# Binding a DUF3489 Protein from Sphingomonas: Substitutions at a Basic, Greasy Patch

How does a small helical protein hold a surface that is both positively charged and greasy? The target is a DUF3489 domain-containing protein from Sphingomonas, and its binding site mixes lysines, an arginine and a histidine with a tryptophan and several alanines. A binder needs acidic and polar groups for the first set and nonpolar ones for the second, all packed into the same few helical turns. Everything said here about binding, structures and outcomes alike, is computed, not measured.

Target sequence: MTNPSTSTGTGKPTRKSKASKSPDASSRNGPADPKQPSKQDRLAAMLLRDDGATLDHMVESTGWLPHTVRAALTGLKKKGYGITSDKVDGLRTYRAVAPK

The binder is an 80-residue minibinder, and this starting design is the first reference: SMVLARLASLAREVAETGLRAAVDRLASAARANLGSLSGDARDMASNFIASSDDLTDAITVAKGFYDVLQEEIRKELENN

This is the structural model for those sequences.
Amino acid sequence: MTNPSTSTGTGKPTRKSKASKSPDASSRNGPADPKQPSKQDRLAAMLLRDDGATLDHMVESTGWLPHTVRAALTGLKKKGYGITSDKVDGLRTYRAVAPK
Amino acid sequence: SMVLARLASLAREVAETGLRAAVDRLASAARANLGSLSGDARDMASNFIASSDDLTDAITVAKGFYDVLQEEIRKELENN
Repeated sequence: MTNPSTSTGTGKPTRKSKASKSPDASSRNGPADPKQPSKQDRLAAMLLRDDGATLDHMVESTGWLPHTVRAALTGLKKKGYGITSDKVDGLRTYRAVAPK
Repeated sequence: SMVLARLASLAREVAETGLRAAVDRLASAARANLGSLSGDARDMASNFIASSDDLTDAITVAKGFYDVLQEEIRKELENN
């Protein structure tokens, strides 16, 4: 079995990796890039899992202080997430249900 | 005693009036600047706006909002 016509398409690279722009101030009047999930997006994803998350897990995942995590939880509640908690094996575990 | 309850209610009203004004100013500034914020700062500003109708929630979120803003400022100073 031979691999016919393995010649590459005629595509020369249309983009140059060297073209990365200098890291000016982040507010260079440019549009926001498509961005990585924010830390709050990661918390919401953790909390939507059946396992939920403890405060320590959320702190470790975000690098935030505990009260910063609590600020995000309060914000999610105000945006319609059903945030609940209960103790699992003596540790308070938080969970979320997506807003309707 | 009814006197104590009435005085406590009035004292709470005075204290909350100043806090309400400060919360409203921060919420107004957050709304005006939301489009120029990104990432964690934008999320926390949005959380504060959403929480600003309840003073307890607003204080809780303001603490986190301040920390996120300070971290962004620190990063900017380290980069220039």

Its third and fourth helices make the contacts. D40, D43, M44, S46 and N47 lie on helix 3, D53 on the loop after it, and D57, V61, K63, D67 and V68 on helix 4. Each mutant below is compared with the reference of the moment, which changes only when a mutant is predicted to bind better.

## N47->R + T60->I

Problem: On helix 3, N47 hydrogen-bonds to the target's Q40 and K79 and packs against G75. On helix 4, T60 only grazes R70, A71 and T74. What is the effect of N47->R + T60->I on predicted binding?

Solution: Negative, and by a large margin. The model finds no reliable placement for the mutant, so its new contacts are unknown. One likely factor is the loss of asparagine's hydrogen bonds, but the two substitutions are not separated. The reference is unchanged.

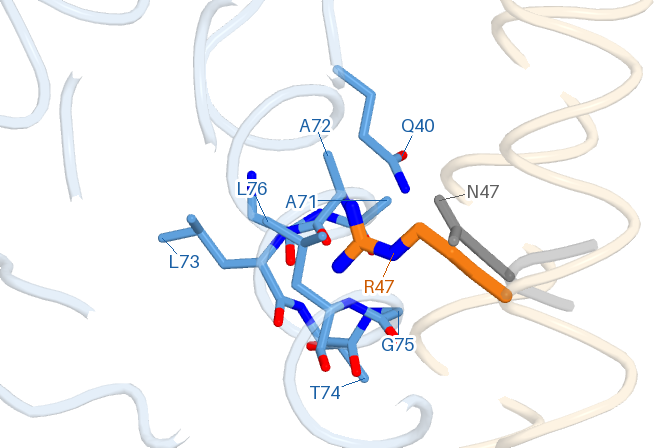
Close-up of N47->R laid onto the earlier design's pose, old side chain gray and new one orange, with target residues Q40, R70, A71, A72, L73, T74, G75 and L76 in blue. In every panel, a dashed line is a polar contact in that particular model; a bond that most other predictions lack is treated as absent in the text.

## S46->K

Problem: S46, on helix 3, hydrogen-bonds to the target's K79. Is the S46->K mutant predicted to bind the target worse?

Solution: Yes, much worse. The binder shifts on the target, and K46 finds no lasting partner there. Also gone are D43's packing on Q40, N47's hydrogen bond to K79 and D53's salt bridge with K78. The probable reason is that a long, positively charged side chain replaces a small polar one beside a lysine. The reference stays.

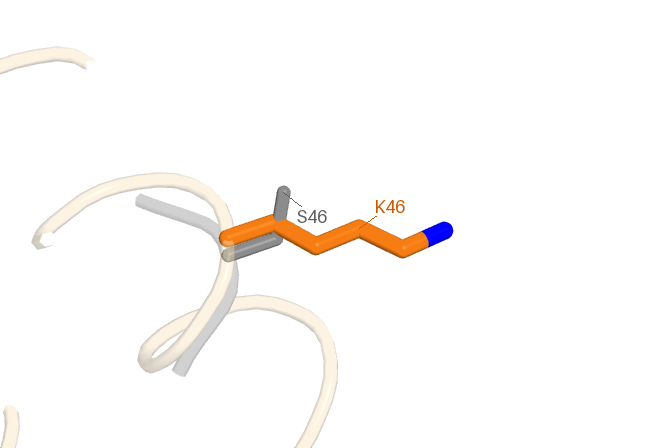
Close-up of S46->K with the old binder laid onto the new pose; no target residue is close enough to be drawn.

## S51->G

Problem: S51, near the end of helix 3, lightly touches the target's T74, G75 and K78. With respect to the target, does the S51->G mutant bind more tightly than the reference?

Solution: No, predicted binding is essentially unchanged. G51 keeps only a light touch on K78. Nearby, A50 now packs on K79 and D57 on K78, while V61 loses its packing on A71. The serine's side chain was doing little, which probably explains why its removal costs little. The mutant is not carried forward.

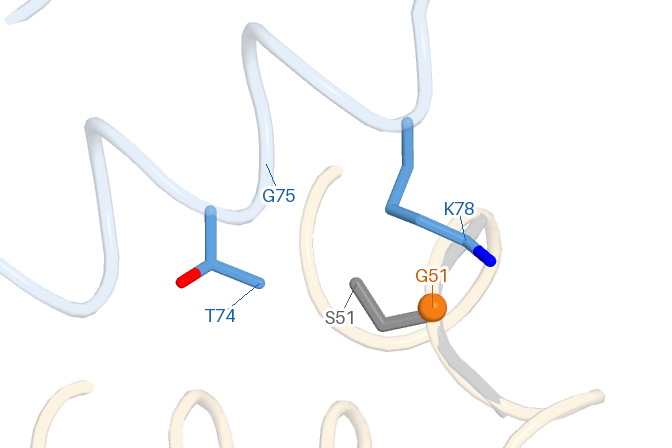
Close-up of S51->G with target residues T74, G75 and K78.

## G64->D + D67->S

Problem: Both positions are on helix 4. G64 brushes the target's H67, T68 and A71, and D67 hydrogen-bonds to H67 and packs on it. I'm deciding whether to order the G64->D + D67->S mutant. Is it predicted to bind better or worse than the reference?

Solution: Worse; predicted binding drops sharply. No trustworthy pose emerges, so the new contacts can't be read. Serine gives up the negative charge that D67 holds near H67, which may hurt, but the new aspartate at 64 could equally be to blame. The reference stands.

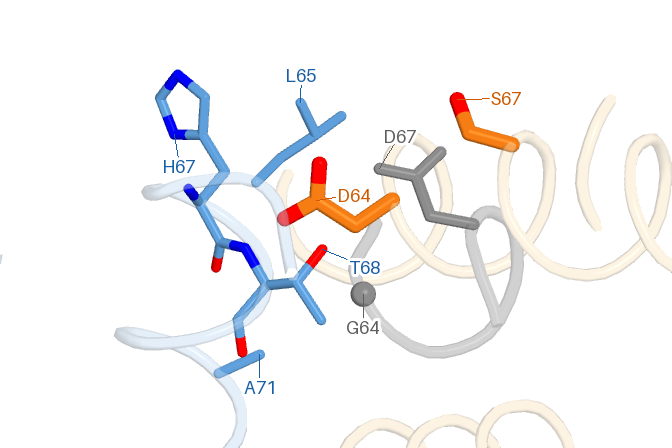
Close-up of G64->D + D67->S with target residues L65, H67, T68 and A71.

## M44->V + S46->Q

Problem: On helix 3, M44 packs on the target's W64, A71 and A72, while S46 hydrogen-bonds to K79. Does M44->V + S46->Q sacrifice predicted binding strength?

Solution: Yes, a great deal of it. The model can't place this mutant with confidence. Valine is shorter than methionine and may fill the greasy pocket less well, though the bulkier glutamine at 46 is an equally open suspect. The reference remains.

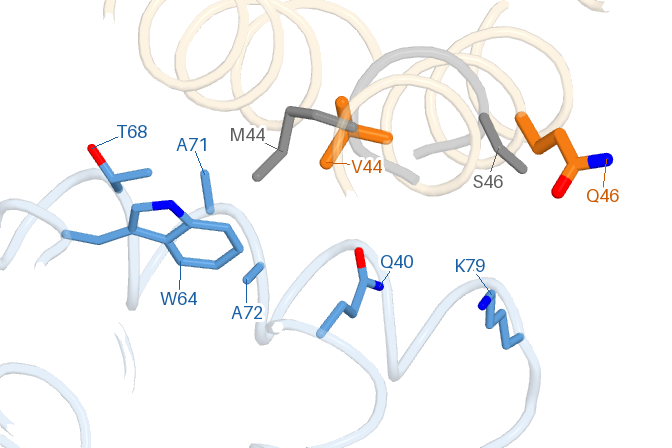
Close-up of M44->V + S46->Q with target residues Q40, W64, T68, A71, A72 and K79.

## N47->F + D67->N

Problem: N47 again offers its hydrogen bonds to the target's Q40 and K79 and its packing on G75; D67 offers its hydrogen bond to H67. What is the effect of N47->F + D67->N on predicted binding?

Solution: Negative, though less severely than a collapse. F47 packs widely, on Q40, W64, A72, G75, L76 and K79, while N67 only skims H67 and T68. D40 and D43 also trade partners: D40 gains a salt bridge with K39 and a hydrogen bond to W64, and D43 swaps its hydrogen bond from S38 to Q40. More packing evidently doesn't make up for what is lost, perhaps the polar contacts of N47 and D67. The reference holds.

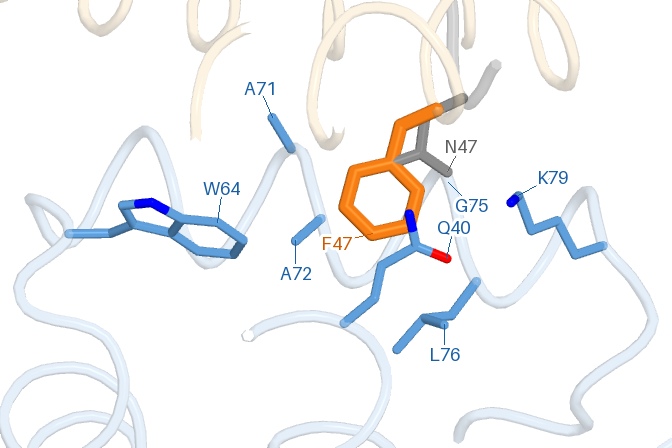
Close-up of N47->F with target residues Q40, W64, A71, A72, G75, L76 and K79.

## D40->W

Problem: D40, on helix 3, hydrogen-bonds to the backbone of the target's K39 and packs on K39 and W64. Is the D40->W mutant predicted to bind the target worse?

Solution: Yes, far worse. No dependable pose results. Tryptophan could in principle stack with W64, but it is large and has no negative charge to set beside K39, which is the likely cost. The reference is kept.

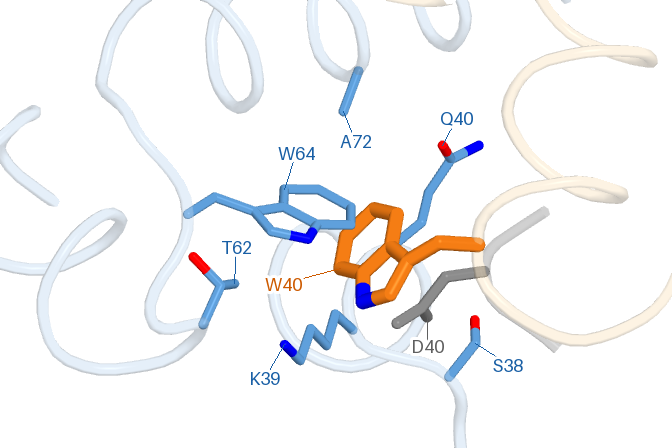
Close-up of D40->W laid onto the earlier design's pose, with target residues S38, K39, Q40, T62, W64 and A72.

## G18->R + S51->A

Problem: G18 lies in a loop and has no lasting contact with the target. S51, on helix 3, lightly touches T74, G75 and K78. With respect to the target, does the G18->R + S51->A mutant bind more tightly than the reference?

Solution: Yes, it is predicted to bind more tightly, and it becomes the new reference. Yet R18 still has no steady partner on the target, and A51 merely grazes K78. The contacts don't explain the gain, and the two substitutions can't be told apart here.

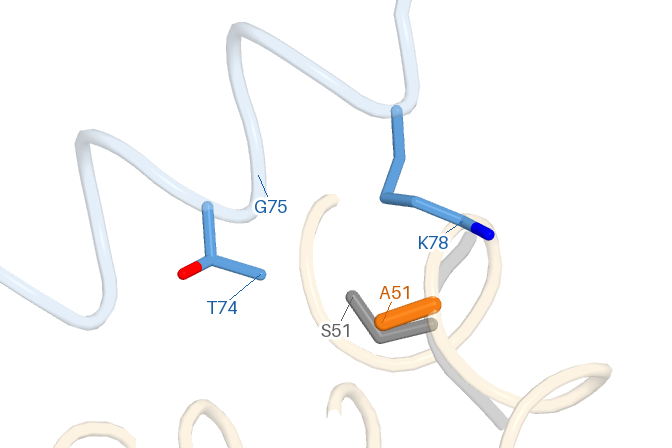
Close-up of S51->A with target residues T74, G75 and K78.

## L19->R

Problem: L19 sits in the same loop as position 18, without steady contact with the target. I'm deciding whether to order the L19->R mutant, built on the reference with R18 and A51. Is it predicted to bind better or worse?

Solution: Better; predicted binding improves, and R19 joins the reference. The arginine doesn't settle on the target either, and K63 even loses its packing on H67. The benefit must be indirect. Perhaps a charged side chain simply suits this loop better than a greasy one, but the contacts can't confirm it.

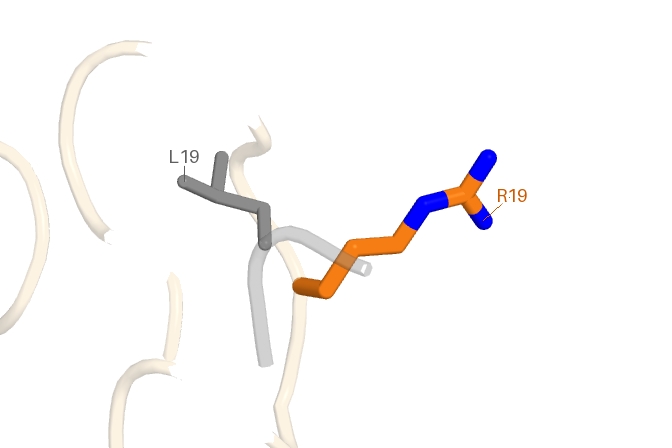
Close-up of L19->R with the old binder laid onto the new pose; no target residue is close enough to be drawn.

## G35->Q

Problem: G35, on helix 2, makes no lasting contact with the target. Does G35->Q sacrifice predicted binding strength?

Solution: Yes, heavily. Q35 has no steady target contact, just like the glycine before it, so the interface offers no explanation. A larger side chain may disturb the binder itself, but that is a guess. The reference is unchanged.

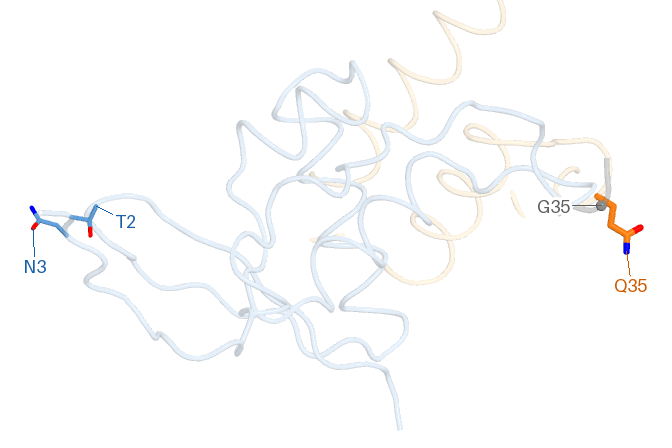
Close-up of G35->Q with target residues T2 and N3.

## M44->F + A50->Q

Problem: M44 packs on the target's W64, A71 and A72, and A50, also on helix 3, packs on K78. What is the effect of M44->F + A50->Q on predicted binding?

Solution: Negative. F44 keeps all of methionine's partners and adds T68; Q50 reaches K79 as well as K78, and A51 now packs on K78. In exchange, V61 loses A71. The rigid aromatic ring may fit less comfortably than flexible methionine, but A50->Q could share the blame. The reference stays.

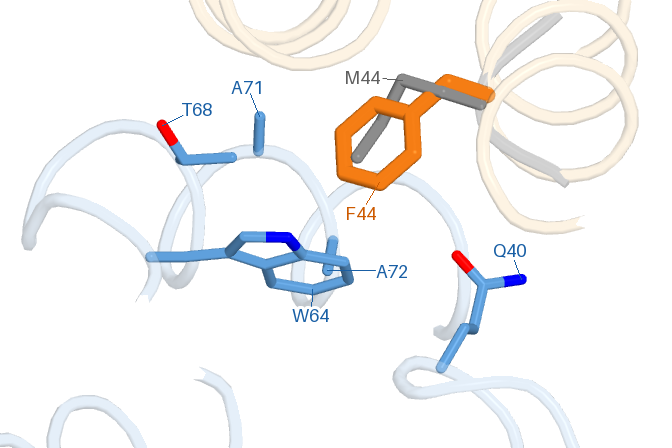
Close-up of M44->F with target residues Q40, W64, T68, A71 and A72.

## D43->Y + A50->L

Problem: D43, on helix 3, hydrogen-bonds to the target's S38 and packs on Q40, despite sitting near the like-charged D41. A50 packs on K78. Is the D43->Y + A50->L mutant predicted to bind the target worse?

Solution: Yes, much worse. Y43 packs on S38 without the hydrogen bond, and L50 covers K78 and K79. D57 now packs on K78, but D40 loses its hydrogen bond to K39's backbone, and M44 loses W64 and A72. Two bulkier side chains probably disturb their neighbors, though which one matters more is unresolved. The reference holds.

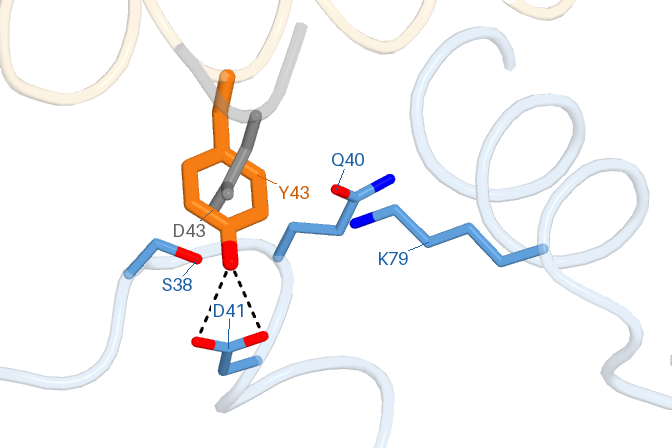
Close-up of D43->Y with target residues S38, Q40, D41 and K79.

## T60->L + V61->S

Problem: On helix 4, T60 grazes the target's R70, A71 and T74, while V61 packs on A71 and T74. With respect to the target, does the T60->L + V61->S mutant bind more tightly than the reference?

Solution: No; predicted binding is far weaker. L60 and S61 each barely reach A71, and M44 loses both A71 and A72, though D57 now packs on K78. Polar serine is a poor substitute for valine against an alanine, a plausible reason that leaves T60->L's share unknown. The reference remains.

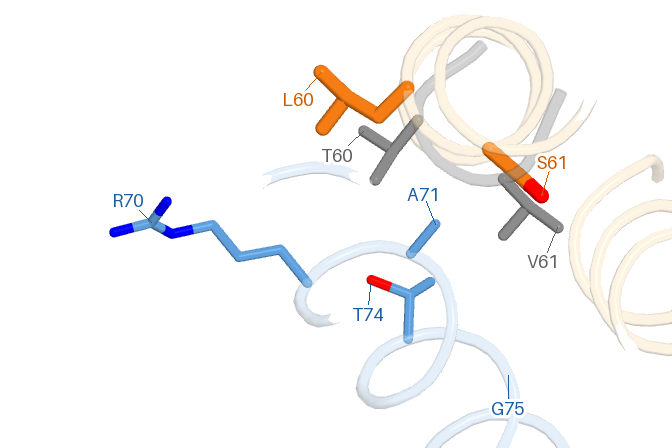
Close-up of T60->L + V61->S with target residues R70, A71, T74 and G75.

## N47->E + D57->H

Problem: N47 hydrogen-bonds to the target's Q40 and K79 and packs on G75. D57, on helix 4, forms a salt bridge with K78 and packs on T74. I'm deciding whether to order the N47->E + D57->H mutant. Is it predicted to bind better or worse than the reference?

Solution: Worse, by a wide margin. There is no credible pose to read. Histidine can't supply the negative charge that D57 sets against K78, a likely loss. Glutamate at 47 brings a charge opposite to K79's, yet it doesn't rescue the pair. The reference is kept.

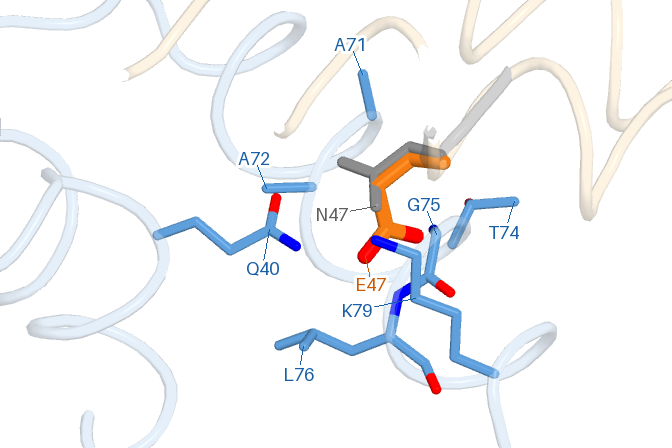
Close-up of N47->E laid onto the earlier design's pose, with target residues Q40, A71, A72, T74, G75, L76 and K79.

## M44->I + A51->H

Problem: M44 packs on the target's W64, A71 and A72; A51, on helix 3, lightly touches K78. Does M44->I + A51->H sacrifice predicted binding strength?

Solution: Yes, severely. The model again commits to no pose. Isoleucine is greasy but shorter and stiffer than methionine, which may matter, while the much larger histidine at 51 can't be cleared. The reference stands.

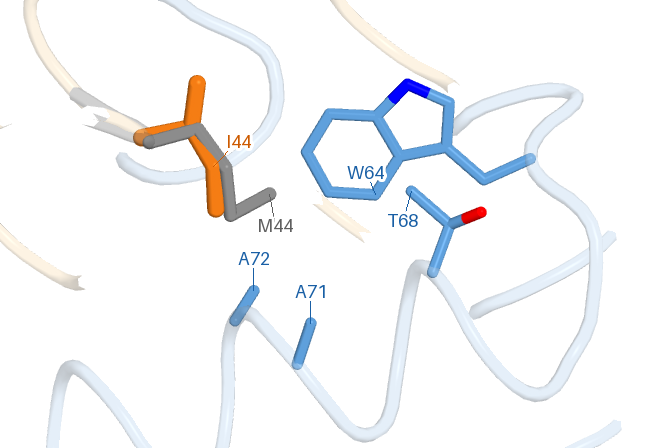
Close-up of M44->I laid onto the earlier design's pose, with target residues W64, T68, A71 and A72.

## A51->E + D67->Y

Problem: A51 lightly touches the target's K78, and D67, on helix 4, now hydrogen-bonds to both H67 and T68. What is the effect of A51->E + D67->Y on predicted binding?

Solution: Negative, and strongly so. No pose can be trusted. Tyrosine removes the negative charge beside H67, a probable cost; a glutamate near K78 looks favorable on charge alone, but the pair still fails in the prediction. The reference is unchanged.

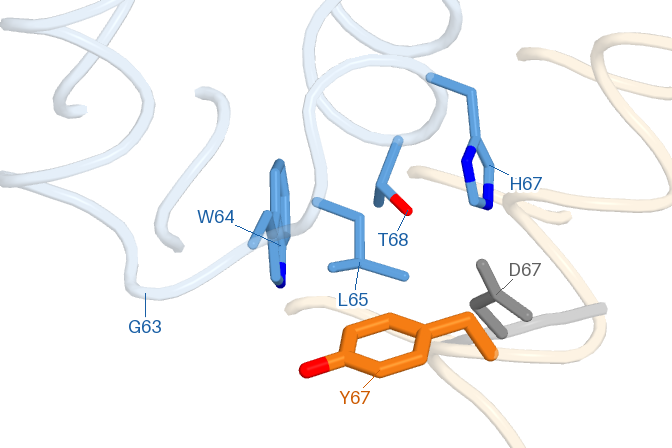
Close-up of D67->Y with target residues G63, W64, L65, H67 and T68.

## The final design

The best design is the reference with G18->R, S51->A and L19->R, predicted to bind far better than the starting design: SMVLARLASLAREVAETRRRAAVDRLASAARANLGSLSGDARDMASNFIAASDDLTDAITVAKGFYDVLQEEIRKELENN

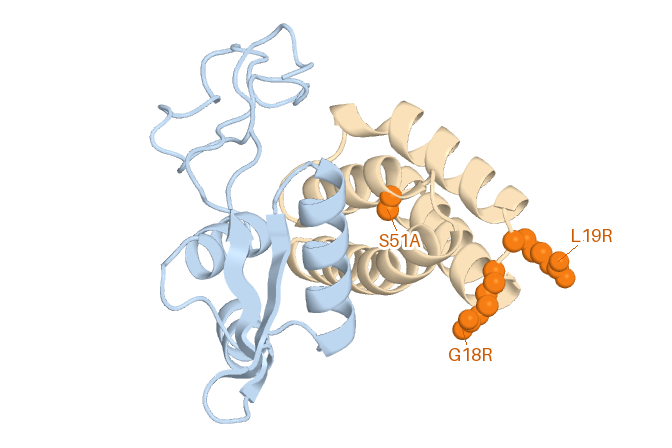
The whole final complex, target pale blue and binder pale orange, with the side chains that differ from the start shown as orange spheres.

## What does this target want from a binder?

The predictions favor acidic side chains facing the target's basic residues: D40 at K39, D53 and D57 at K78, and D67 at H67 and T68. Replacing D40 alone is very costly. At D67, serine, asparagine and tyrosine all lose, but always alongside a second substitution, as does the single change tried at D57. D43 appears worth keeping for S38 and Q40, with the same doubt.

Between these charges, the predictions favor a flexible, greasy M44 against W64, A71 and A72, where valine, isoleucine and phenylalanine all do worse in paired mutants. V61 and V68 add nonpolar packing. S46 and N47 are best left small and polar near K79: lysine at 46 fails by itself, and arginine, phenylalanine and glutamate at 47 fail in company. Position 51 tolerates glycine, and alanine appears in the best design, while histidine and glutamate appear only in losing pairs.

Away from the interface, G35 is best left alone, and arginine at 19 helps. Arginine at 18 comes with a gain it can't claim alone. The contacts explain none of these three effects. The main thing to avoid is trading a well-placed polar or acidic group for bulk: wider packing on this surface does not reliably mean stronger predicted binding.